# Reading a minibinder's interface with XisI

The starting design is a 69-residue, four-helix minibinder set against the XisI protein of an unclassified Alkalinema. All structures and binding outcomes here are computed predictions, not measurements.

Target: MDRVNEYRTIIQRVMADYYQLYSRSRNPDLETLLLCDGSQDQYLLMRLGWDGDRRVNRNVIHLRLRDGKVWVEEDWTEQGVATDLLAAGVEREAIVLGFQPPHVREFTEFAAV

Starting binder: DIDFEKLFRRGRNLSPGQFQRLLAEEIKKNGASEEEFEEVVEAFSAYLENSGQSLSKEEIKRELEELIQ

Folding the sequences together gives this model.
């Protein structure tokens, strides 16, 4: 069984769950978009539109697969999407906090690369 | 009061969303003077710039105030 394919399935499920959660907004001028590109393994949840006069163009979660690991490139969730990845079965050593500079990652409890 | 050095060290493992929640909880728990609140906004803004995020200080204030309520 290909471990990377298992991660892909987990990512898709986690992202779909967040898409459902964020799509319950009642603001018709503000959309939640789930963008998944399996060919490059890029998975993006974003908010786009307007909140009154305020422009919203903002990523909520950006995950990708790189070198057999799940990279968290951006994460605005309250609990941290890495928590959801761990609960769904991704090993701690297979998660990289990509939003941190490389030298900072050595002090995290996740993989540096 | 608020120990920014300690919070920033903890933030190394945290995502922007987790760090934002931590900051809001600290303010809720301990209170913050107007000056301390501005220091939190400045520190979080710097953290976000280091992560490649471009969230204005006005937006940071708004979101923290919503979480603190």
């Amino acid at each position: 069984m290909d471990r990377v394919n298992e991660y892909r399935t987990i990512i898709q499920r986690v992202m779909a769950d967040y898409y459902q959660l964020y799509s319950r907004s009642r603001n018709p001028d503000l959309e939640t978009l789930l963008l998944c590109d399996g060919s490059q393994d890029q998975y993006l949840l974003m908010r786009l539109g307007w909140d009154g006069d305020r422009r919203v163009n903002r990523n909520v979660i950006h995950l990708r697969l790189r070198d057999g690991k799940v990279w968290v490139e951006e994460d605005w969730t309250e609990q941290g999407v890495a928590t959801d990845l761990l609960a769904a079965g991704v090993e701690r050593e297979a998660i990289v906090l990509g939003f941190q500079p490389p030298h900072v990652r050595e002090f995290t409890e996740f993989a540096a690369v | 009061d608020i120990d920014f050095e300690k919070l920033f060290r903890r933030g190394r493992n945290l995502s922007p969303g987790q760090f934002q929640r931590l900051l809001a909880e600290e303010i809720k728990k301990n209170g913050a003077s107007e000056e301390e609140f501005e220091e939190v906004v400045e520190a979080f803004s710097a953290y976000l710039e280091n992560s490649g995020q471009s969230l204005s200080k006005e937006e940071i204030k708004r979101e923290l105030e919503e979480l603190i309520q």

Binder Ser15 and Gly17, around the start of helix 2, hydrogen-bond to target Asp75. Binder Pro16, Gln20, Phe44, Leu48 and Leu55 surround target Trp76. Salt bridges join binder Arg21, Glu59 and Glu63 to target Glu78, Arg54 and Arg58, respectively. Every replacement is made in the binder, on the best version so far, called the working design.

## Trial 1: Gly17Pro, Arg21Gln, Asn50Leu, Glu63Arg

Changing glycine 17 to proline, arginine 21 to glutamine, asparagine 50 to leucine and glutamate 63 to arginine likely makes the binder neither tighter nor looser than the working design. Proline lacks the backbone NH to donate to target Asp75, and the salt bridges to target Glu78 and Arg58 disappear. New contacts, including Pro17 against target Trp76, may compensate.

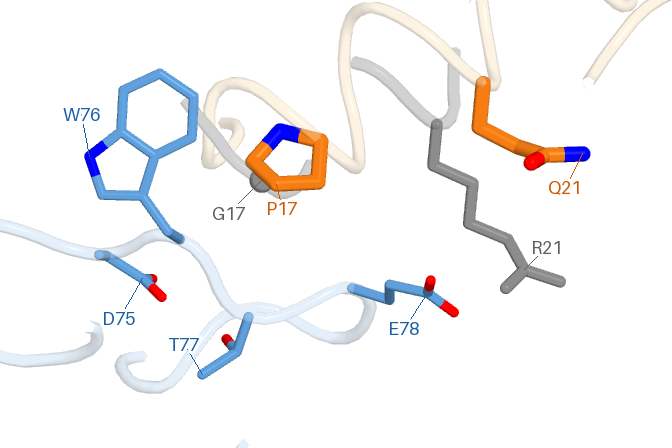
Gly17Pro and Arg21Gln near target Asp75 to Glu78, with old side chains gray, new ones orange and target residues blue. Only one of the repeated predictions is pictured each time, with dashes for its possible hydrogen bonds; the text follows the consensus of the predictions, so the two can differ.

## Trial 2: Asn13Met, Glu63Asp

When it comes to asparagine 13 to methionine and glutamate 63 to aspartate, predicted binding stays where it was. The loop methionine reaches target Val104 and Phe107 without evident benefit, while aspartate preserves helix 4's salt bridge to target Arg58.

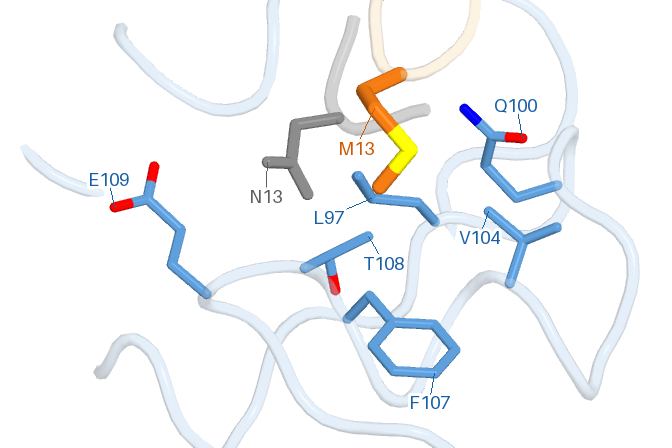
Asn13Met beside target Gln100, Val104 and Phe107.

## Trial 3: Arg12Glu, Glu63Gln

Modelled binding with arginine 12 to glutamate and glutamate 63 to glutamine worsens. Position 12, in helix 1, keeps its backbone bond to target Gln100, but position 63 loses its salt bridge. Trial 1 tolerates that loss, so the charge reversal at 12 may contribute.

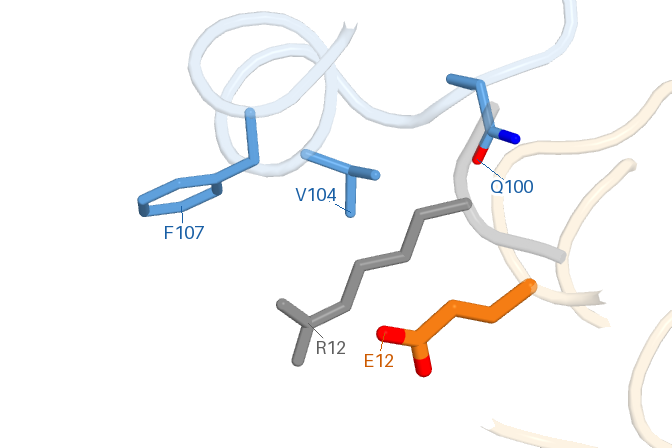
Arg12Glu near target Gln100, Val104 and Phe107.

## Trial 4: Tyr47Asp, Leu55Phe

Changing tyrosine 47 to aspartate and leucine 55 to phenylalanine is predicted to give a far looser binder, with no reliable bound arrangement. Originally, helix 3's Tyr47 grazes target Phe99, and the loop's Leu55 rests against target Arg58 and Trp76. Either added charge or added bulk could disturb this aromatic patch.

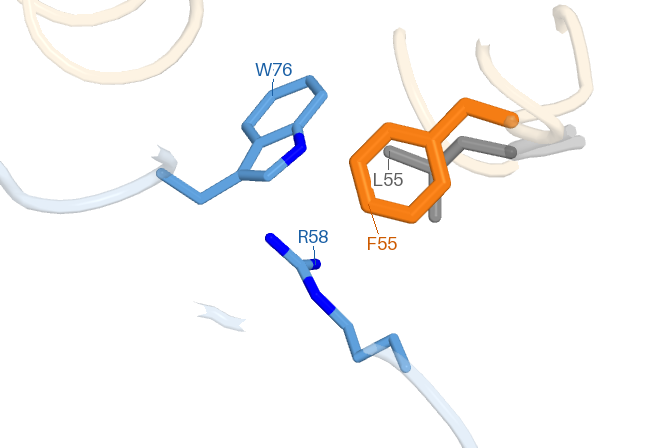
Leu55Phe beside target Arg58 and Trp76.

## Trial 5: Arg12Leu, Gln53Ser

For arginine 12 to leucine and glutamine 53 to serine, expected binding stays put. Position 12 loses its bond to target Gln100, and the short loop serine hardly reaches target Glu74. Binder Ser51 settles against target Phe99, perhaps offsetting this.

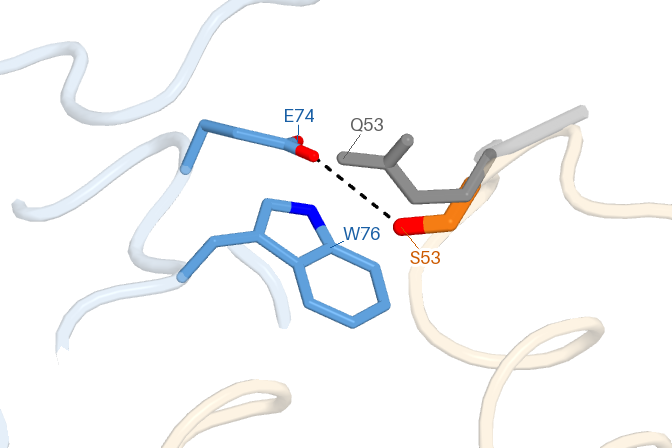
Gln53Ser near target Glu74 and Trp76.

## Trial 6: Gln20Met, Tyr47Lys, Leu48Asn, Gln53Met

Computed binding with glutamine 20 to methionine, tyrosine 47 to lysine, leucine 48 to asparagine and glutamine 53 to methionine worsens. The binder's placement becomes uncertain. Helix 3's Leu48 normally covers target Trp76, so a polar replacement there is one plausible cause among four.

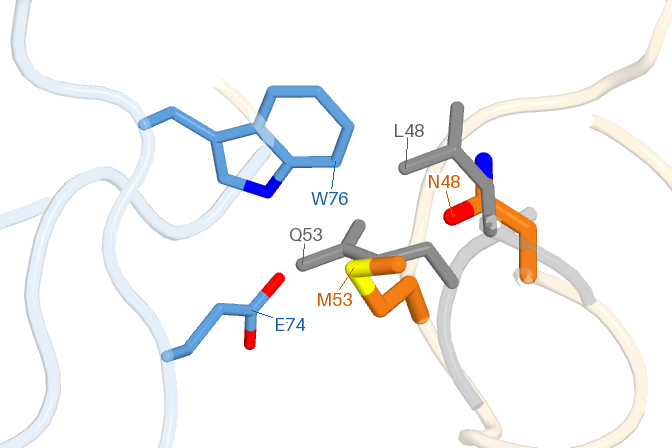
Gln53Met and Leu48Asn near target Glu74 and Trp76.

## Trial 7: Gly11His, Arg62Leu

Changing glycine 11 to histidine and arginine 62 to leucine leaves predicted affinity about the same. Position 11, in helix 1, makes no lasting target contact either way. On helix 4, leucine gives up both packing and like-charge proximity with target Arg54, effects that may cancel.

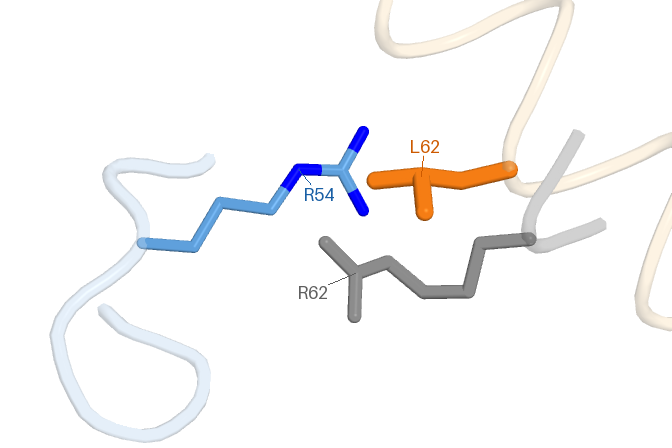
Arg62Leu beside target Arg54.

## Trial 8: Arg12Tyr, Ser15Arg, Gly17Asp, Gln53Asn

When it comes to arginine 12 to tyrosine, serine 15 to arginine, glycine 17 to aspartate and glutamine 53 to asparagine, predicted binding gets far worse. No dependable complex emerges. Both small residues bonding to target Asp75 are replaced: arginine may crowd the site, and aspartate may repel its acidic neighbours.

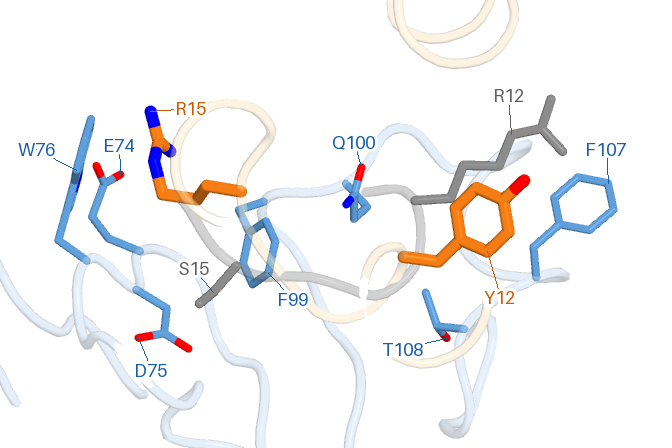
Ser15Arg and Arg12Tyr near target Asp75, Phe99, Gln100 and Phe107.

## Trial 9: Leu14Ile, Arg62Thr

Modelled binding with leucine 14 to isoleucine and arginine 62 to threonine worsens. Loop position 14 still only skims target Phe99 and Gln100. Threonine loses target Arg54, but so does leucine in trial 7, so the contacts do not explain the decline.

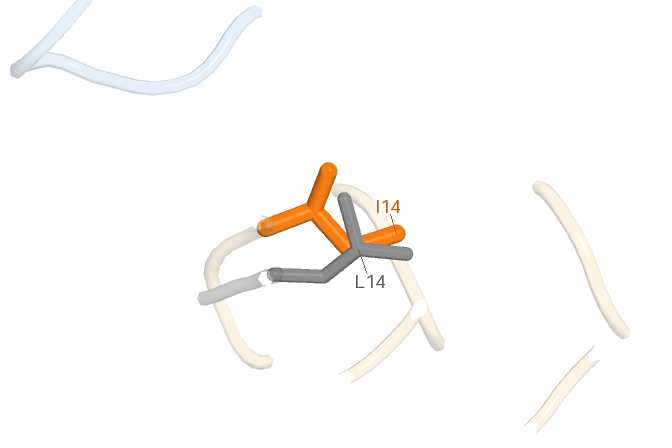
Leu14Ile, with no target residue close enough to draw.

## Trial 10: Pro16Gln, Arg21Lys

Changing proline 16 to glutamine and arginine 21 to lysine is predicted to make a tighter binder. On helix 2, Gln16 keeps contact with target Trp76 and Phe99, adds Glu74, and hydrogen-bonds to the Asp75 backbone through both backbone and side chain. Proline can donate neither bond. Lys21 simply preserves the bridge to target Glu78, so Gln16 looks the likelier contributor, though it is not tested alone. Both replacements enter the working design, unchanged until now.

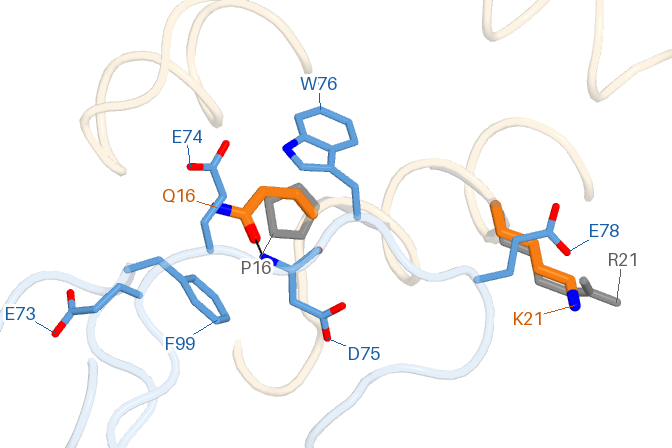
Pro16Gln and Arg21Lys near target Asp75, Trp76, Glu78 and Phe99.

## Trial 11: Ser15His, Glu59Gln

For serine 15 to histidine and glutamate 59 to glutamine, expected binding gets far worse, and the binder cannot be placed reliably. Helix 4's Glu59 has no persistent target contact at this stage, whereas the loop's Ser15 nestles against target Asp75 and Phe99. Together with trial 8, this suggests little room at position 15.

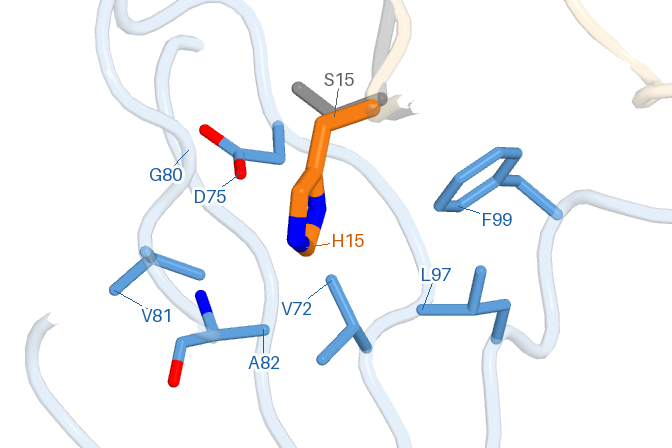
Ser15His among target Asp75, Gly80, Leu97 and Phe99.

## Trial 12: Arg12Phe, Leu14Val

Computed binding with arginine 12 to phenylalanine and leucine 14 to valine holds. Phenylalanine keeps the packing against target Val104 and the backbone bond to Gln100, which needs no particular side chain. Binder position 14 remains peripheral.

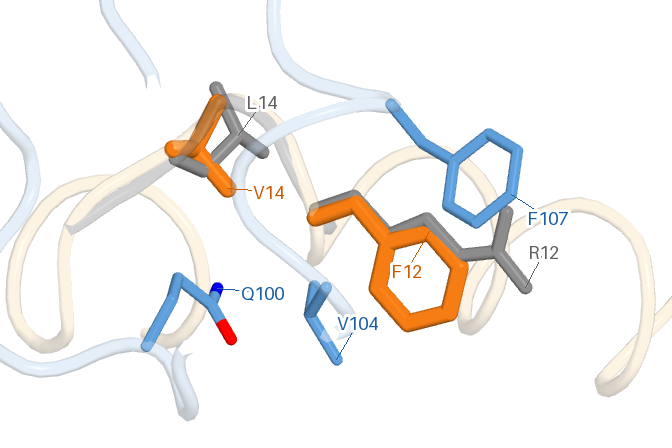
Arg12Phe and Leu14Val near target Gln100, Val104 and Phe107.

## Trial 13: Leu55Lys, Arg62Lys

Changing leucine 55 to lysine and arginine 62 to lysine is expected to make a looser binder. Binder Lys55 still meets target Trp76 but brings positive charge beside target Arg58, probably a repulsion. Binder Lys62 also loses contact with target Arg54.

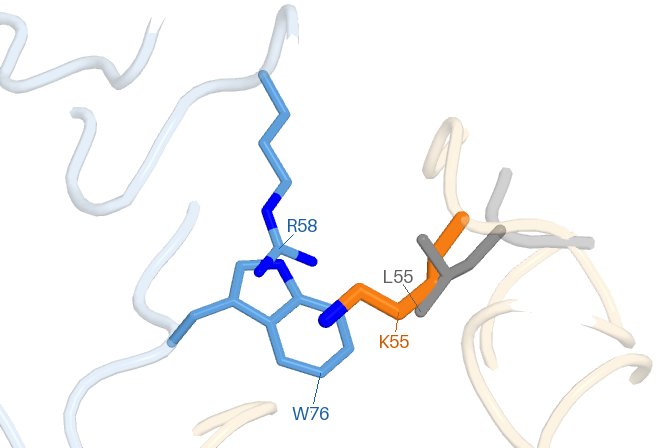
Leu55Lys beside target Arg58 and Trp76.

## Trial 14: Ile27Ala, Ser51Gly

When it comes to isoleucine 27 to alanine and serine 51 to glycine, predicted binding gets better. The direct contacts do not explain it: position 27, in helix 2, lies off the interface, and helix 3's position 51 loses its hydrogen bond and packing with target Phe99. The binder may reseat, since its Ser15 switches hydrogen bonding from target Asp75 to Thr77. Both replacements are carried forward.

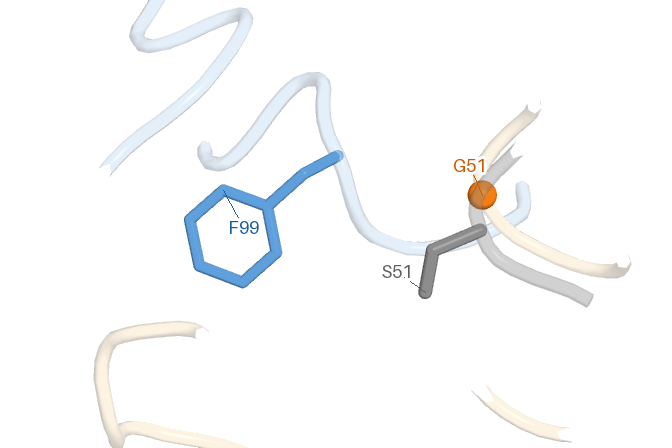
Ser51Gly beside target Phe99.

## Trial 15: Arg12Leu, Leu14Met, Gln18Gly, Arg62His

Modelled binding with arginine 12 to leucine, leucine 14 to methionine, glutamine 18 to glycine and arginine 62 to histidine improves. In helix 2, Gly18 trades contacts with target Glu78 and Gln79 for a backbone-to-backbone bond with Thr77, perhaps by allowing a closer approach. Binder His62 hydrogen-bonds to target Arg54, replacing a like-charge pairing. Leu12 retains the bond to target Gln100, and binder Met14 stays marginal. No single replacement can take the credit, and all four join the working design.

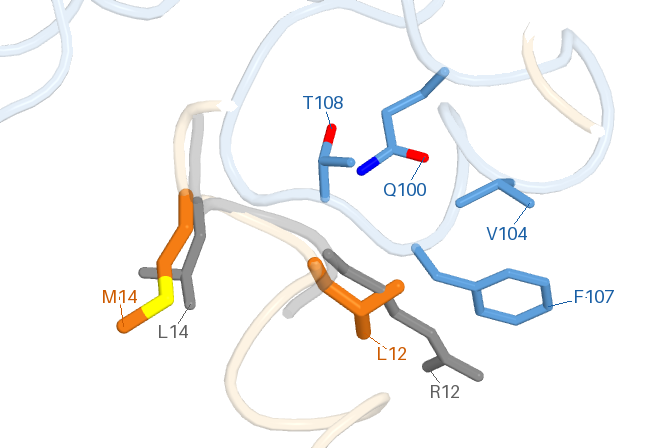
Arg12Leu and Leu14Met near target Gln100, Val104, Phe107 and Thr108.

## Trial 16: Tyr47Phe, Leu55Ile

Changing tyrosine 47 to phenylalanine and leucine 55 to isoleucine is predicted to make binding neither tighter nor looser. Phenylalanine leans on target Phe99, and isoleucine meets target Arg58 and Trp76. These conservative replacements add packing without a clear gain and are not kept.

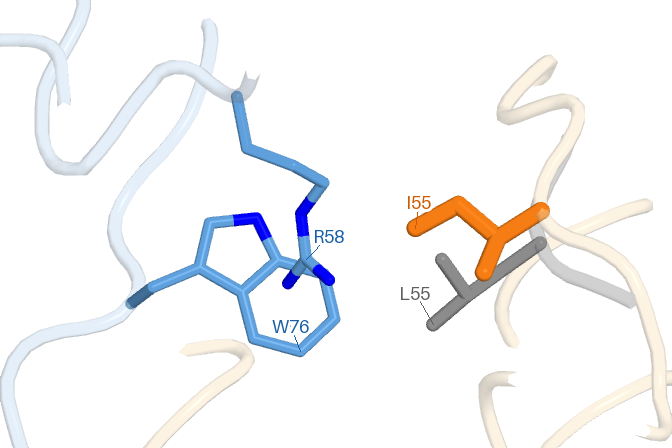
Leu55Ile beside target Arg58 and Trp76.

## Trial 17: Asn13Arg, Gln20Met

For asparagine 13 to arginine and glutamine 20 to methionine, computed binding gets worse. Binder Asn13 by now lies along target Thr108, Glu109 and Phe110, bonding to the Glu109 backbone. Arginine retains only the Thr108 contact, a loss that may outweigh helix 2's new methionine packing against target Trp76.

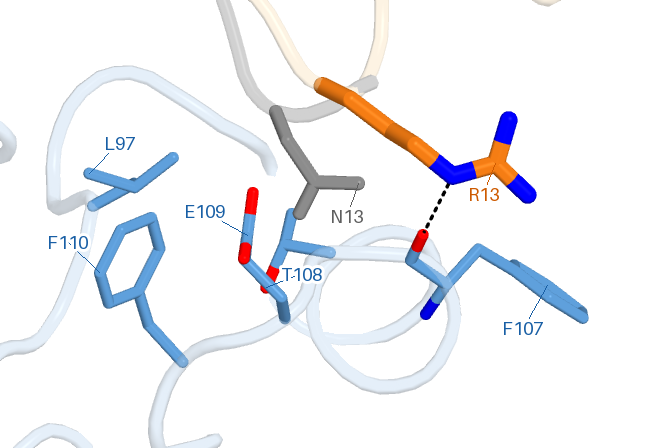
Asn13Arg near target Thr108, Glu109 and Phe110.

## The final design

The best design comes from trial 15 and is predicted to bind far better than the start, with a confidently modelled interface. It carries Leu12, Met14, Gln16, Gly18, Lys21, Ala27, Gly51 and His62.

Final binder: DIDFEKLFRRGLNMSQGGFQKLLAEEAKKNGASEEEFEEVVEAFSAYLENGGQSLSKEEIKHELEELIQ

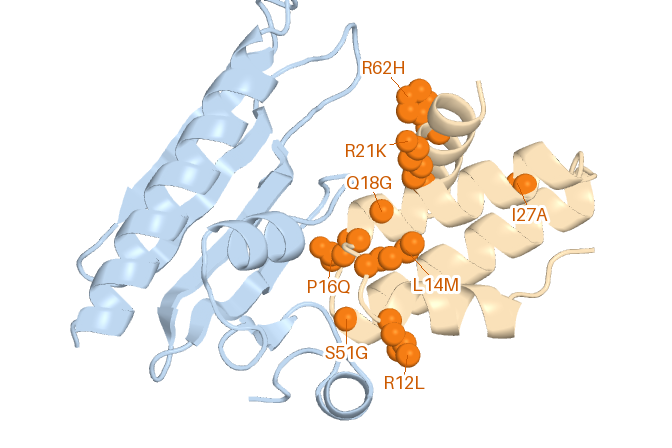
The whole final complex, with the target pale blue, the binder pale orange and side chains that differ from the start as orange spheres.

## What this target wants

The predictions favor a close, hydrogen-bonded fit between binder positions 15 to 18 and target Asp75 to Thr77: a small serine at 15, a donor such as glutamine at 16, and glycines at 17 and 18. They also favor hydrophobic side chains at binder positions 44, 48 and 55 around target Trp76, an aromatic at 47, and asparagine at 13 once it engages the target's Glu109 backbone.

At the edges, the favored design pairs binder Lys21 with target Glu78, binder Glu59 and Glu63 with target Arg58, and binder His62 with target Arg54, although some of these pairings appear dispensable. Binder position 12 accepts arginine, leucine or phenylalanine.

The predictions argue against bulk at 15, charge at 47, a polar residue at 48, and lysine or phenylalanine at 55. Each warning is an inference from replacements made in combination.